# Antibody mutations against a bacterial helix-turn-helix regulator

The target is a bacterial helix-turn-helix transcriptional regulator, possibly one domain of a larger protein.

Target sequence: MKSFGQVLRDARKKAGLTQRELAARLKREDGRPVDPPYLNAVEHDHRYPPDDYLIEQMAKIVGISPDVLYFHANRQPPDVKTEANQERVEAAYRAFRSALGVKLTGKRK

The site spans the loop from Asp45 to Pro49, nearby Arg28 and Arg32, the stretch from Phe71 to Gln76, a helix bearing Tyr93 and Arg97, and the N-terminus. The binder is an antibody Fv.

Starting sequences: VH: QVQLVQSGAEVKKPGASVKVSCKASGYTLFFQIISWVRQAPGQGLEWMGWIAGLTGTTNYAQKLQGRVTMTTDTSTSTAYMELRSLRSDDTAVYYCARIMNNGSGAMILWGRGTLVTVSS VL: DIQMTQSPSSVSASVGDRVTITCRASQGIDDYLAWYQQKPGKAPKLLIYAASNLESGVPSRFSGSGSGTDFTLTISSLQPEDFATYYCQQPYITPSTFGGGTKVEIK

The predicted pose of the binder on its target:
């Protein structure tokens, strides 16, 4: 399965952007710029996946669903609500595993 | 409440392998990146690598490349670290830790550690 | 690889003292710096992430500052439970690296 960095790099290339061009279109939440060495490190998995603020921008610029980037970052999208009902939570994880082809256990913690 | 429960202490001879387990309770590994860190007796902390819980993608410290394998079993919510060709200087406490979900890379939740002793 | 130089290696201090620990990176790491507390026989505990953000449940007497290469952890009024070893860590780029630690001891 591809890493976050591999998915981002492939999407960037399909969008016809260099690392410099993508970095130039990204801004950190505090307004500081993203530089090409940072982006290169992310794409080569030398850094952990970035924060949600950058993920949302990356997805928009390279033309993929942000859900794809969140999936590969091992992170729930920020609009996903935590369901308090135990039966719904268990059903959601069963459907999630089934959609991914992961072995179904029904295990609850 | 998420806890990381590690396997028990092990004693190994040089040349053997060890596989340490790290079970996540309370949440699935689907939403976790697990880092492994070791600490030799009386020494500081040494990062070994990380594994993405769902995709199984890894990044290993270059020093350990070729000797370490990190894996996950999402059906049991367990991460594993295997270190091969053990040497006496691999004697350490081995920790697993969960990486924060905010891009900072900080290790928010740690297992209690697994002592691995390598002696002739 | 980014080397993290932590100083001092030890501090002898009394309850109520202000303690400052420094950490220097061999190259710029922006604000990607974490601080951990470790007591004997225990796993490290996260105190500060992203140089200055206090982790939930950590007492407000702990604070962090810095960016780039120079970082500090400050304990404004040392308490008995604060006698421990403190580590900085850069999770900026692999391999992630730790400072050598600062042992805070009872004077």
């Amino acid at each position: 399965m591809k890493s976050f960095g591999q998915v981002l790099r492939d999407a960037r290339k399909k969008a016809g952007l260099t690392q410099r061009e993508l970095a130039a279109r990204l801004k950190r939440e505090d307004g500081r710029p993203v530089d090409p060495p940072y982006l290169n490190a992310v794409e080569h998995d030398h850094r952990y996946p970035p924060d949600d603020y950058l993920i949302e921008q990356m997805a928009k610029i390279v033309g993929i669903s942000p859900d794809v980037l969140y999936f590969h970052a091992n992170r729930q999208p920020p609009d996903v609500k935590t369901e308090a009902n135990q039966e719904r939570v268990e059903a959601a994880y069963r459907a999630f595993r089934s959609a991914l082809g992961v072995k179904l256990t029904g295990k609850r913690k | 409440q998420v806890q990381l429960v590690q396997s028990g202490a092990e004693v190994k001879k040089p040349g053997a392998s060890v596989k340490v387990s790290c079970k996540a309770s309370g949440y699935t590994l689907f939403f976790q990146i697990i880092s492994w860190v070791r600490q030799a007796p009386g020494q500081g902390l040494e990062w070994m690598g990380w594994i993405a819980g769902l995709t199984g993608t890894t990044n290993y410290a270059q020093k350990l490349q070729g000797r370490v394998t990190m894996t996950t079993d999402t059906s049991t919510s367990t991460a594993y670290m295997e270190l091969r060709s053990l040497r006496s200087d691999d004697t350490a406490v081995y920790y697993c830790a969960r990486i924060m979900n905010n891009g900072s890379g900080a290790m928010i939740l740690w297992g209690r550690g697994t002592l691995v002793t390598v002696s002739s | 690889d980014i080397q993290m130089t932590q100083s001092p290696s030890s501090v002898s201090a009394s309850v109520g003292d202000r303690v400052t620990i420094t950490c220097r990176a061999s190259q710029g790491i922006d604000d990607y710096l974490a601080w951990y507390q470790q007591k004997p026989g225990k796993a490290p505990k996260l105190l500060i992430y992203a140089a200055s953000n206090l982790e939930s449940g950590v007492p407000s007497r702990f604070s962090g500052s810095g960016s780039g290469t120079d970082f500090t952890l400050t304990i404004s009024s040392l308490q008995p439970e604060d006698f421990a070893t403190y580590y900085c860590q850069q999770p900026y780029i692999t391999p992630s690296t730790f400072g050598g630690g600062t042992k805070v001891e009872i004077k």

Numbering is sequential along each chain, not by an antibody scheme. Binder residues carry a heavy-chain or light-chain label, and unlabelled residues belong to the target. All structures and effects here are computed predictions, judged at the interface, rather than measurements.

## Around Tyr48 and Asn74

Heavy-chain I99W with light-chain Y92F ranks lower than the starting design, which remains the current lead. Originally, heavy-chain Ile99 rests against Tyr48, while light-chain Tyr92 lies against Arg47 and hydrogen-bonds to it through the backbone. The mutant cannot be placed reliably, so its contacts are unknown. Tryptophan may be too bulky, but the two mutations cannot be separated.

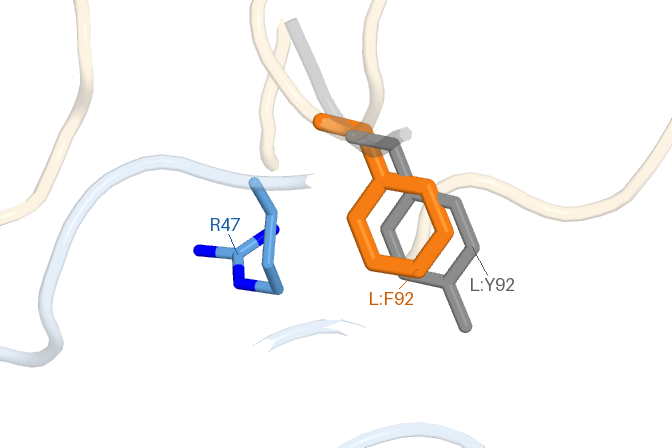
Light-chain Y92F beside Arg47, with the old side chain gray, the new one orange and the target blue, as in every close-up. Throughout, dashed lines are the polar contacts of just the one model drawn; the text follows the consensus of the predictions, so the two can differ.

Heavy-chain G53P is expected to enhance affinity and becomes the current lead. Glycine only grazes Asn74, whereas proline sits against it. Heavy-chain Leu54 also reaches Asn74, and heavy-chain Thr55 meets His72. Proline restricts the backbone, so it plausibly holds CDR-H2 in a shape that suits this surface.

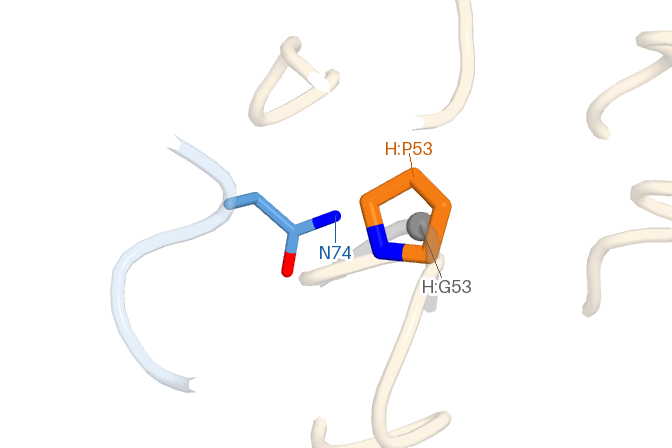
Heavy-chain G53P beside Asn74.

Heavy-chain F30Y and T55D together leave the ranking about level, and neither is kept. The tyrosine retains contact with Tyr93 and adds Arg97, but the backbone hydrogen bond to Asn74 goes. The aspartate stays against Met1 and His72 and now hydrogen-bonds to the latter. Light-chain Thr94 loses a hydrogen bond to His46, so gains and losses may cancel.

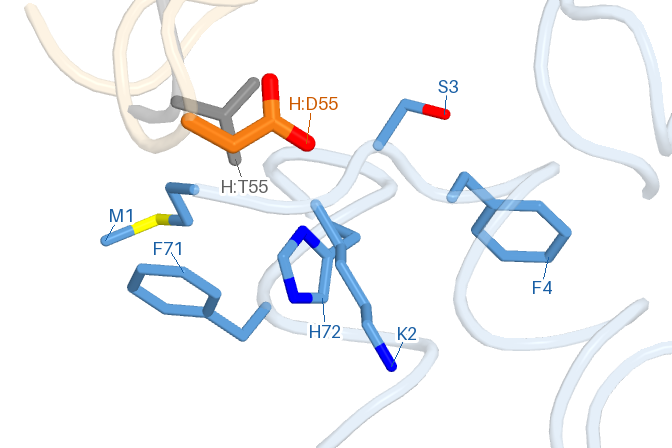
Heavy-chain T55D near Met1, Phe71 and His72.

## The His46 loop and its neighbours

Heavy-chain S104T with light-chain T94F ranks higher, and both pass into the current lead. Neither serine nor threonine at heavy-chain 104 engages the target consistently. Light-chain Thr94 contacts only His46. Phenylalanine gives up one hydrogen bond there, keeps the backbone-to-backbone one, and spreads across Asp45, His46, Arg47 and Tyr48. That broad ring contact is the likelier cause, though it is not tested alone.

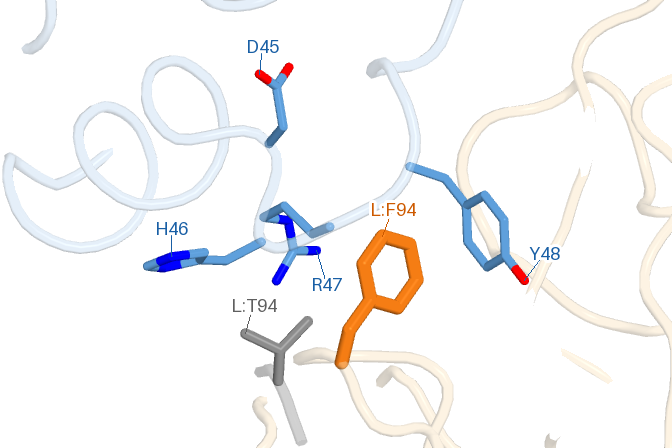
Light-chain T94F beside the loop from Asp45 to Tyr48.

Heavy-chain T28Q with light-chain F94Q is expected to reduce affinity sharply and is discarded. Heavy-chain 28 trades contact with Gln86 for a faint touch on Tyr93. Light-chain Gln94 still holds His46, backbone bond included, but no longer covers Asp45, Arg47 or Tyr48. This supports the value of the ring, although the heavy-chain mutation may share the blame.

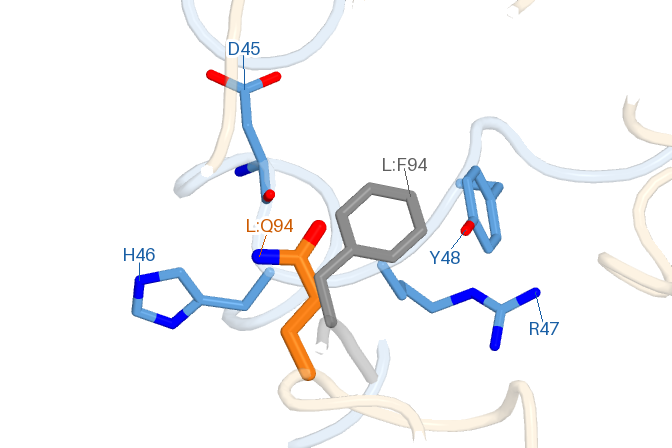
Light-chain F94Q beside Asp45, His46, Arg47 and Tyr48.

With light-chain Y32E, predicted affinity is essentially unchanged, so the current lead stands. Tyrosine hydrogen-bonds to Arg28 and Arg47 and lies against the latter. Glutamate replaces this with a salt bridge to Arg47, while light-chain Asp30 loses its bridge to Arg28. Charge pairing suits these arginines, but seems only to repay what is lost.

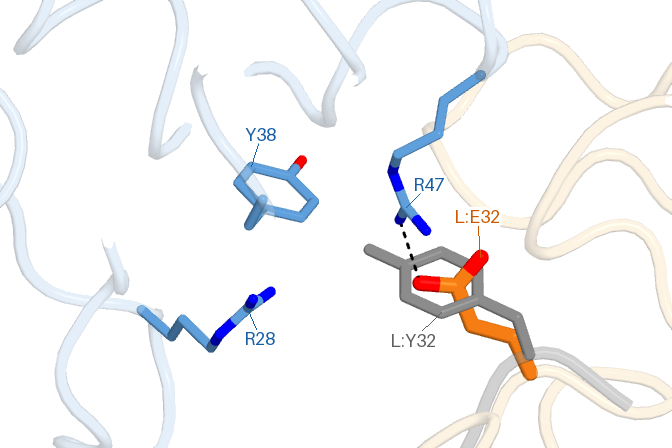
Light-chain Y32E near Arg28, Tyr38 and Arg47.

## CDR-H1, CDR-H2 and the light-chain loops

Heavy-chain F30G with T57I ranks alongside the current lead and is not adopted. Glycine loses the ring's contact with Tyr93 but keeps the backbone hydrogen bond to Asn74. Isoleucine settles against Met1, which threonine only brushes. Heavy-chain Thr28 and Thr74 gain contact with Val89 and Tyr93 respectively, perhaps making up for the missing ring.

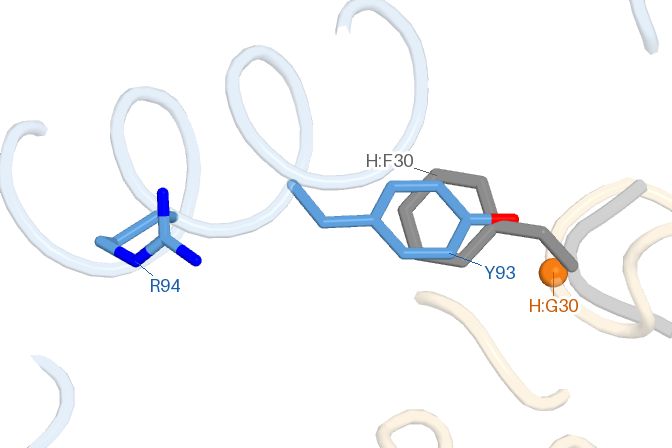
Heavy-chain F30G near Tyr93 and Arg94.

Pairing heavy-chain Y27H with light-chain D30Q also makes no clear difference, and the design is set aside. Heavy-chain 27 loses a marginal contact with Gln86. Light-chain 30 exchanges salt bridges to Arg28 and Arg32 for a hydrogen bond to Arg28. Those bridges may be worth little, as often happens where water competes for charged groups.

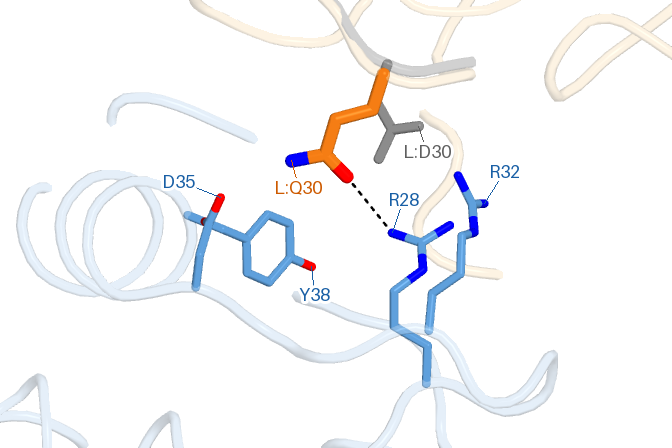
Light-chain D30Q among Arg28, Arg32, Asp35 and Tyr38.

Heavy-chain P53T with light-chain P91S ranks lower, so both prolines stay. In this comparison, proline and threonine at heavy-chain 53 each touch Asn74 only lightly, and the serine improves contact with Tyr48. New backbone hydrogen bonds to Asn74 appear, but heavy-chain Leu54 no longer rests against it. The contacts do not clearly explain the drop, which may reflect looser loops.

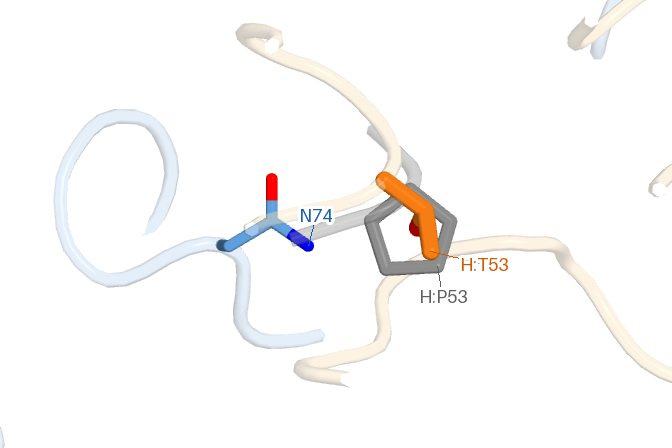
Heavy-chain P53T beside Asn74.

Heavy-chain F31V has little effect on the ranking and is not carried forward. Phenylalanine lies against Arg75, Gln76, Val89 and Tyr93, whereas valine just skims Asn74. The contacts do not explain why losing so much costs so little, a reminder that a well-surrounded residue need not be essential.

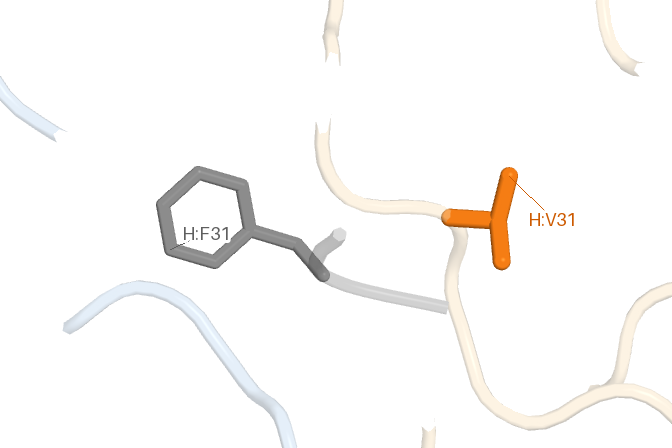
Heavy-chain F31V, with the old binder overlaid on the new pose and no target residue close enough to draw.

For heavy-chain W50V with T55Y, expected affinity holds steady, and the current lead stays. Valine still reaches Tyr48, so tryptophan's size may be unnecessary. Tyrosine keeps threonine's contacts with Met1 and Phe71 and adds His72. Around Asn74, heavy-chain Phe31 gains contact while heavy-chain Phe30 and Ala52 lose theirs.

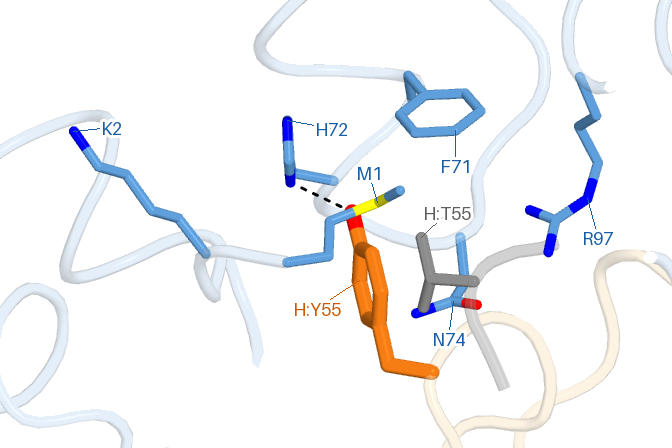
Heavy-chain T55Y near Met1, Phe71, His72, Asn74 and Arg97.

## CDR-H3 and the surrounding loops

Heavy-chain I99F ranks far lower and is dropped. Both side chains contact Tyr48, but with phenylalanine, heavy-chain Trp50 loses its contact with that residue and heavy-chain Trp47 its hydrogen bond. The latter bond also vanishes in level-ranking designs, so it is unlikely to be the cause. More plausibly, a ring crowds the space around Tyr48, which also fits the earlier design containing heavy-chain I99W.

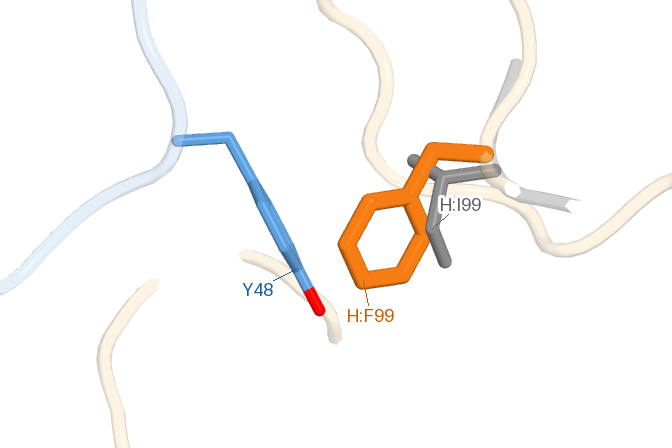
Heavy-chain I99F beside Tyr48.

Heavy-chain T57Q with light-chain D30I is expected to enhance affinity, making this design the current lead. Heavy-chain 57 shifts from grazing Met1 to grazing Ser3 and His72. The isoleucine gives up the salt bridges and only brushes Arg28, Arg32 and Tyr38. Meanwhile, light-chain Tyr32 gains contact with Tyr38, and the hydrogen bond from that tyrosine to Arg47 gives way to one from the heavy-chain Gly103 backbone. The benefit may be indirect, and neither mutation can be credited alone.

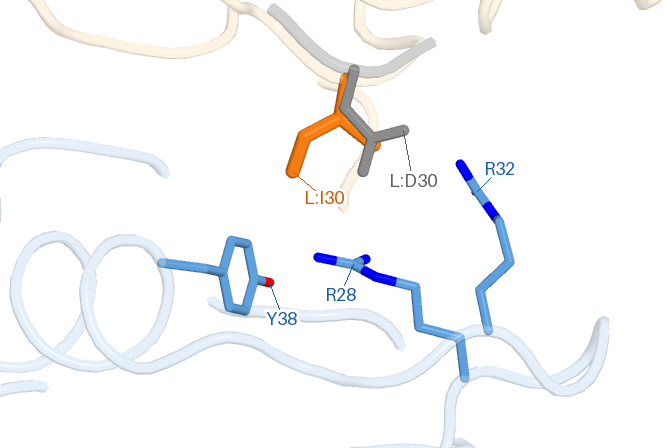
Light-chain D30I near Arg28, Arg32 and Tyr38.

Heavy-chain L54I with light-chain Y92N ranks about the same and is left behind. Isoleucine preserves leucine's contacts with Asn74 and Tyr93 and its backbone bonds to Asn74 and Arg97, while adding Phe71. Asparagine loses tyrosine's contact with Tyr38 but still touches and hydrogen-bonds to Arg47. Both replacements appear to do much the same job as the originals.

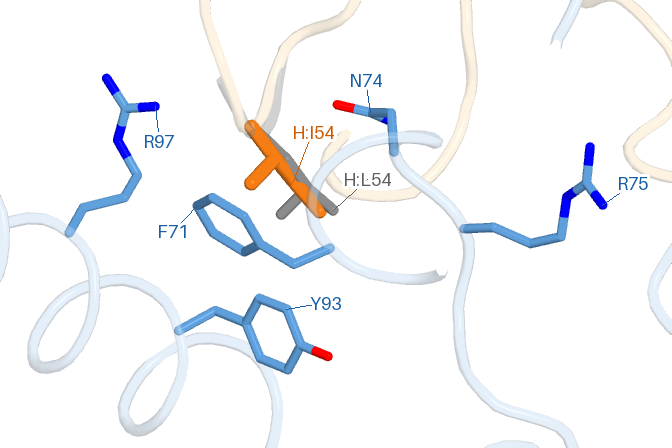
Heavy-chain L54I among Phe71, Asn74, Arg75, Tyr93 and Arg97.

Heavy-chain T55E with N101G is expected to reduce affinity greatly, and neither is retained. Glutamate keeps Met1 but leaves Phe71 for His72, forming a hydrogen bond there. Glycine preserves asparagine's backbone bond to Arg75. These modest changes do not explain so large a fall. Since aspartate at heavy-chain 55 is tolerated in an earlier design, a more flexible CDR-H3 is one suspect, but the longer glutamate cannot be excluded.

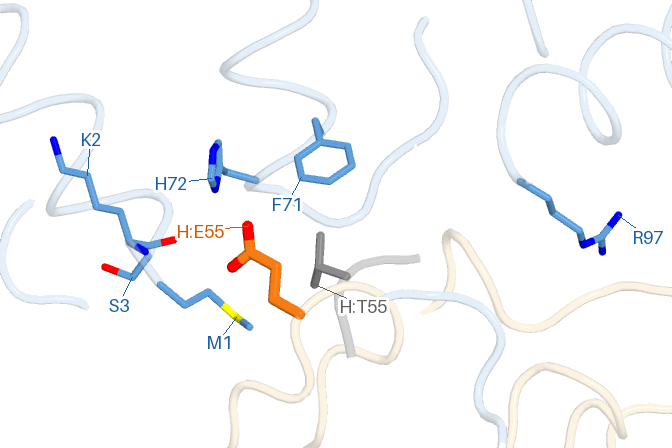
Heavy-chain T55E near Met1, Phe71, His72 and Arg97.

## The whole interface

The best design carries heavy-chain G53P, T57Q and S104T with light-chain D30I and T94F. It ranks far higher than the start, and its interface is predicted with confidence.

Final sequences: VH: QVQLVQSGAEVKKPGASVKVSCKASGYTLFFQIISWVRQAPGQGLEWMGWIAPLTGQTNYAQKLQGRVTMTTDTSTSTAYMELRSLRSDDTAVYYCARIMNNGTGAMILWGRGTLVTVSS VL: DIQMTQSPSSVSASVGDRVTITCRASQGIIDYLAWYQQKPGKAPKLLIYAASNLESGVPSRFSGSGSGTDFTLTISSLQPEDFATYYCQQPYIFPSTFGGGTKVEIK

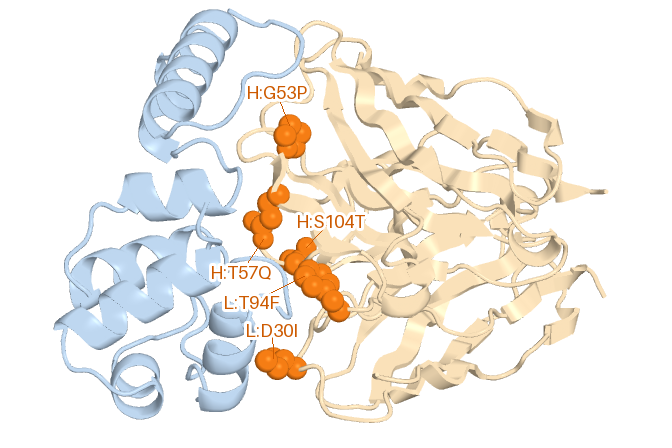
The final complex, with the target pale blue, the binder pale orange and the mutated side chains as orange spheres.

The predictions favor close coverage of the loop from His46 to Tyr48. Light-chain 94 does best with an aromatic ring across that loop, alongside its backbone bond to His46. Heavy-chain 99 suits a branched aliphatic side chain against Tyr48. Near Asn74, they favor proline at heavy-chain 53, followed by leucine or isoleucine reaching Tyr93. Backbone hydrogen bonds to Arg47, Asn74, Arg75 and Arg97 complete this core.

The arginine patch appears to need little added charge. Light-chain Asp31 pairs with Arg32 and light-chain Tyr32 engages Arg28, Tyr38 and Arg47, while light-chain 30 can be hydrophobic. Heavy-chain 30, 31 and 50 tolerate smaller side chains in the designs tried.

The predictions argue against aromatic bulk at heavy-chain 99. Less certainly, because these mutations come in pairs, they disfavor glutamine at light-chain 94, replacing the prolines at heavy-chain 53 and light-chain 91, and combining glutamate at heavy-chain 55 with glycine at heavy-chain 101.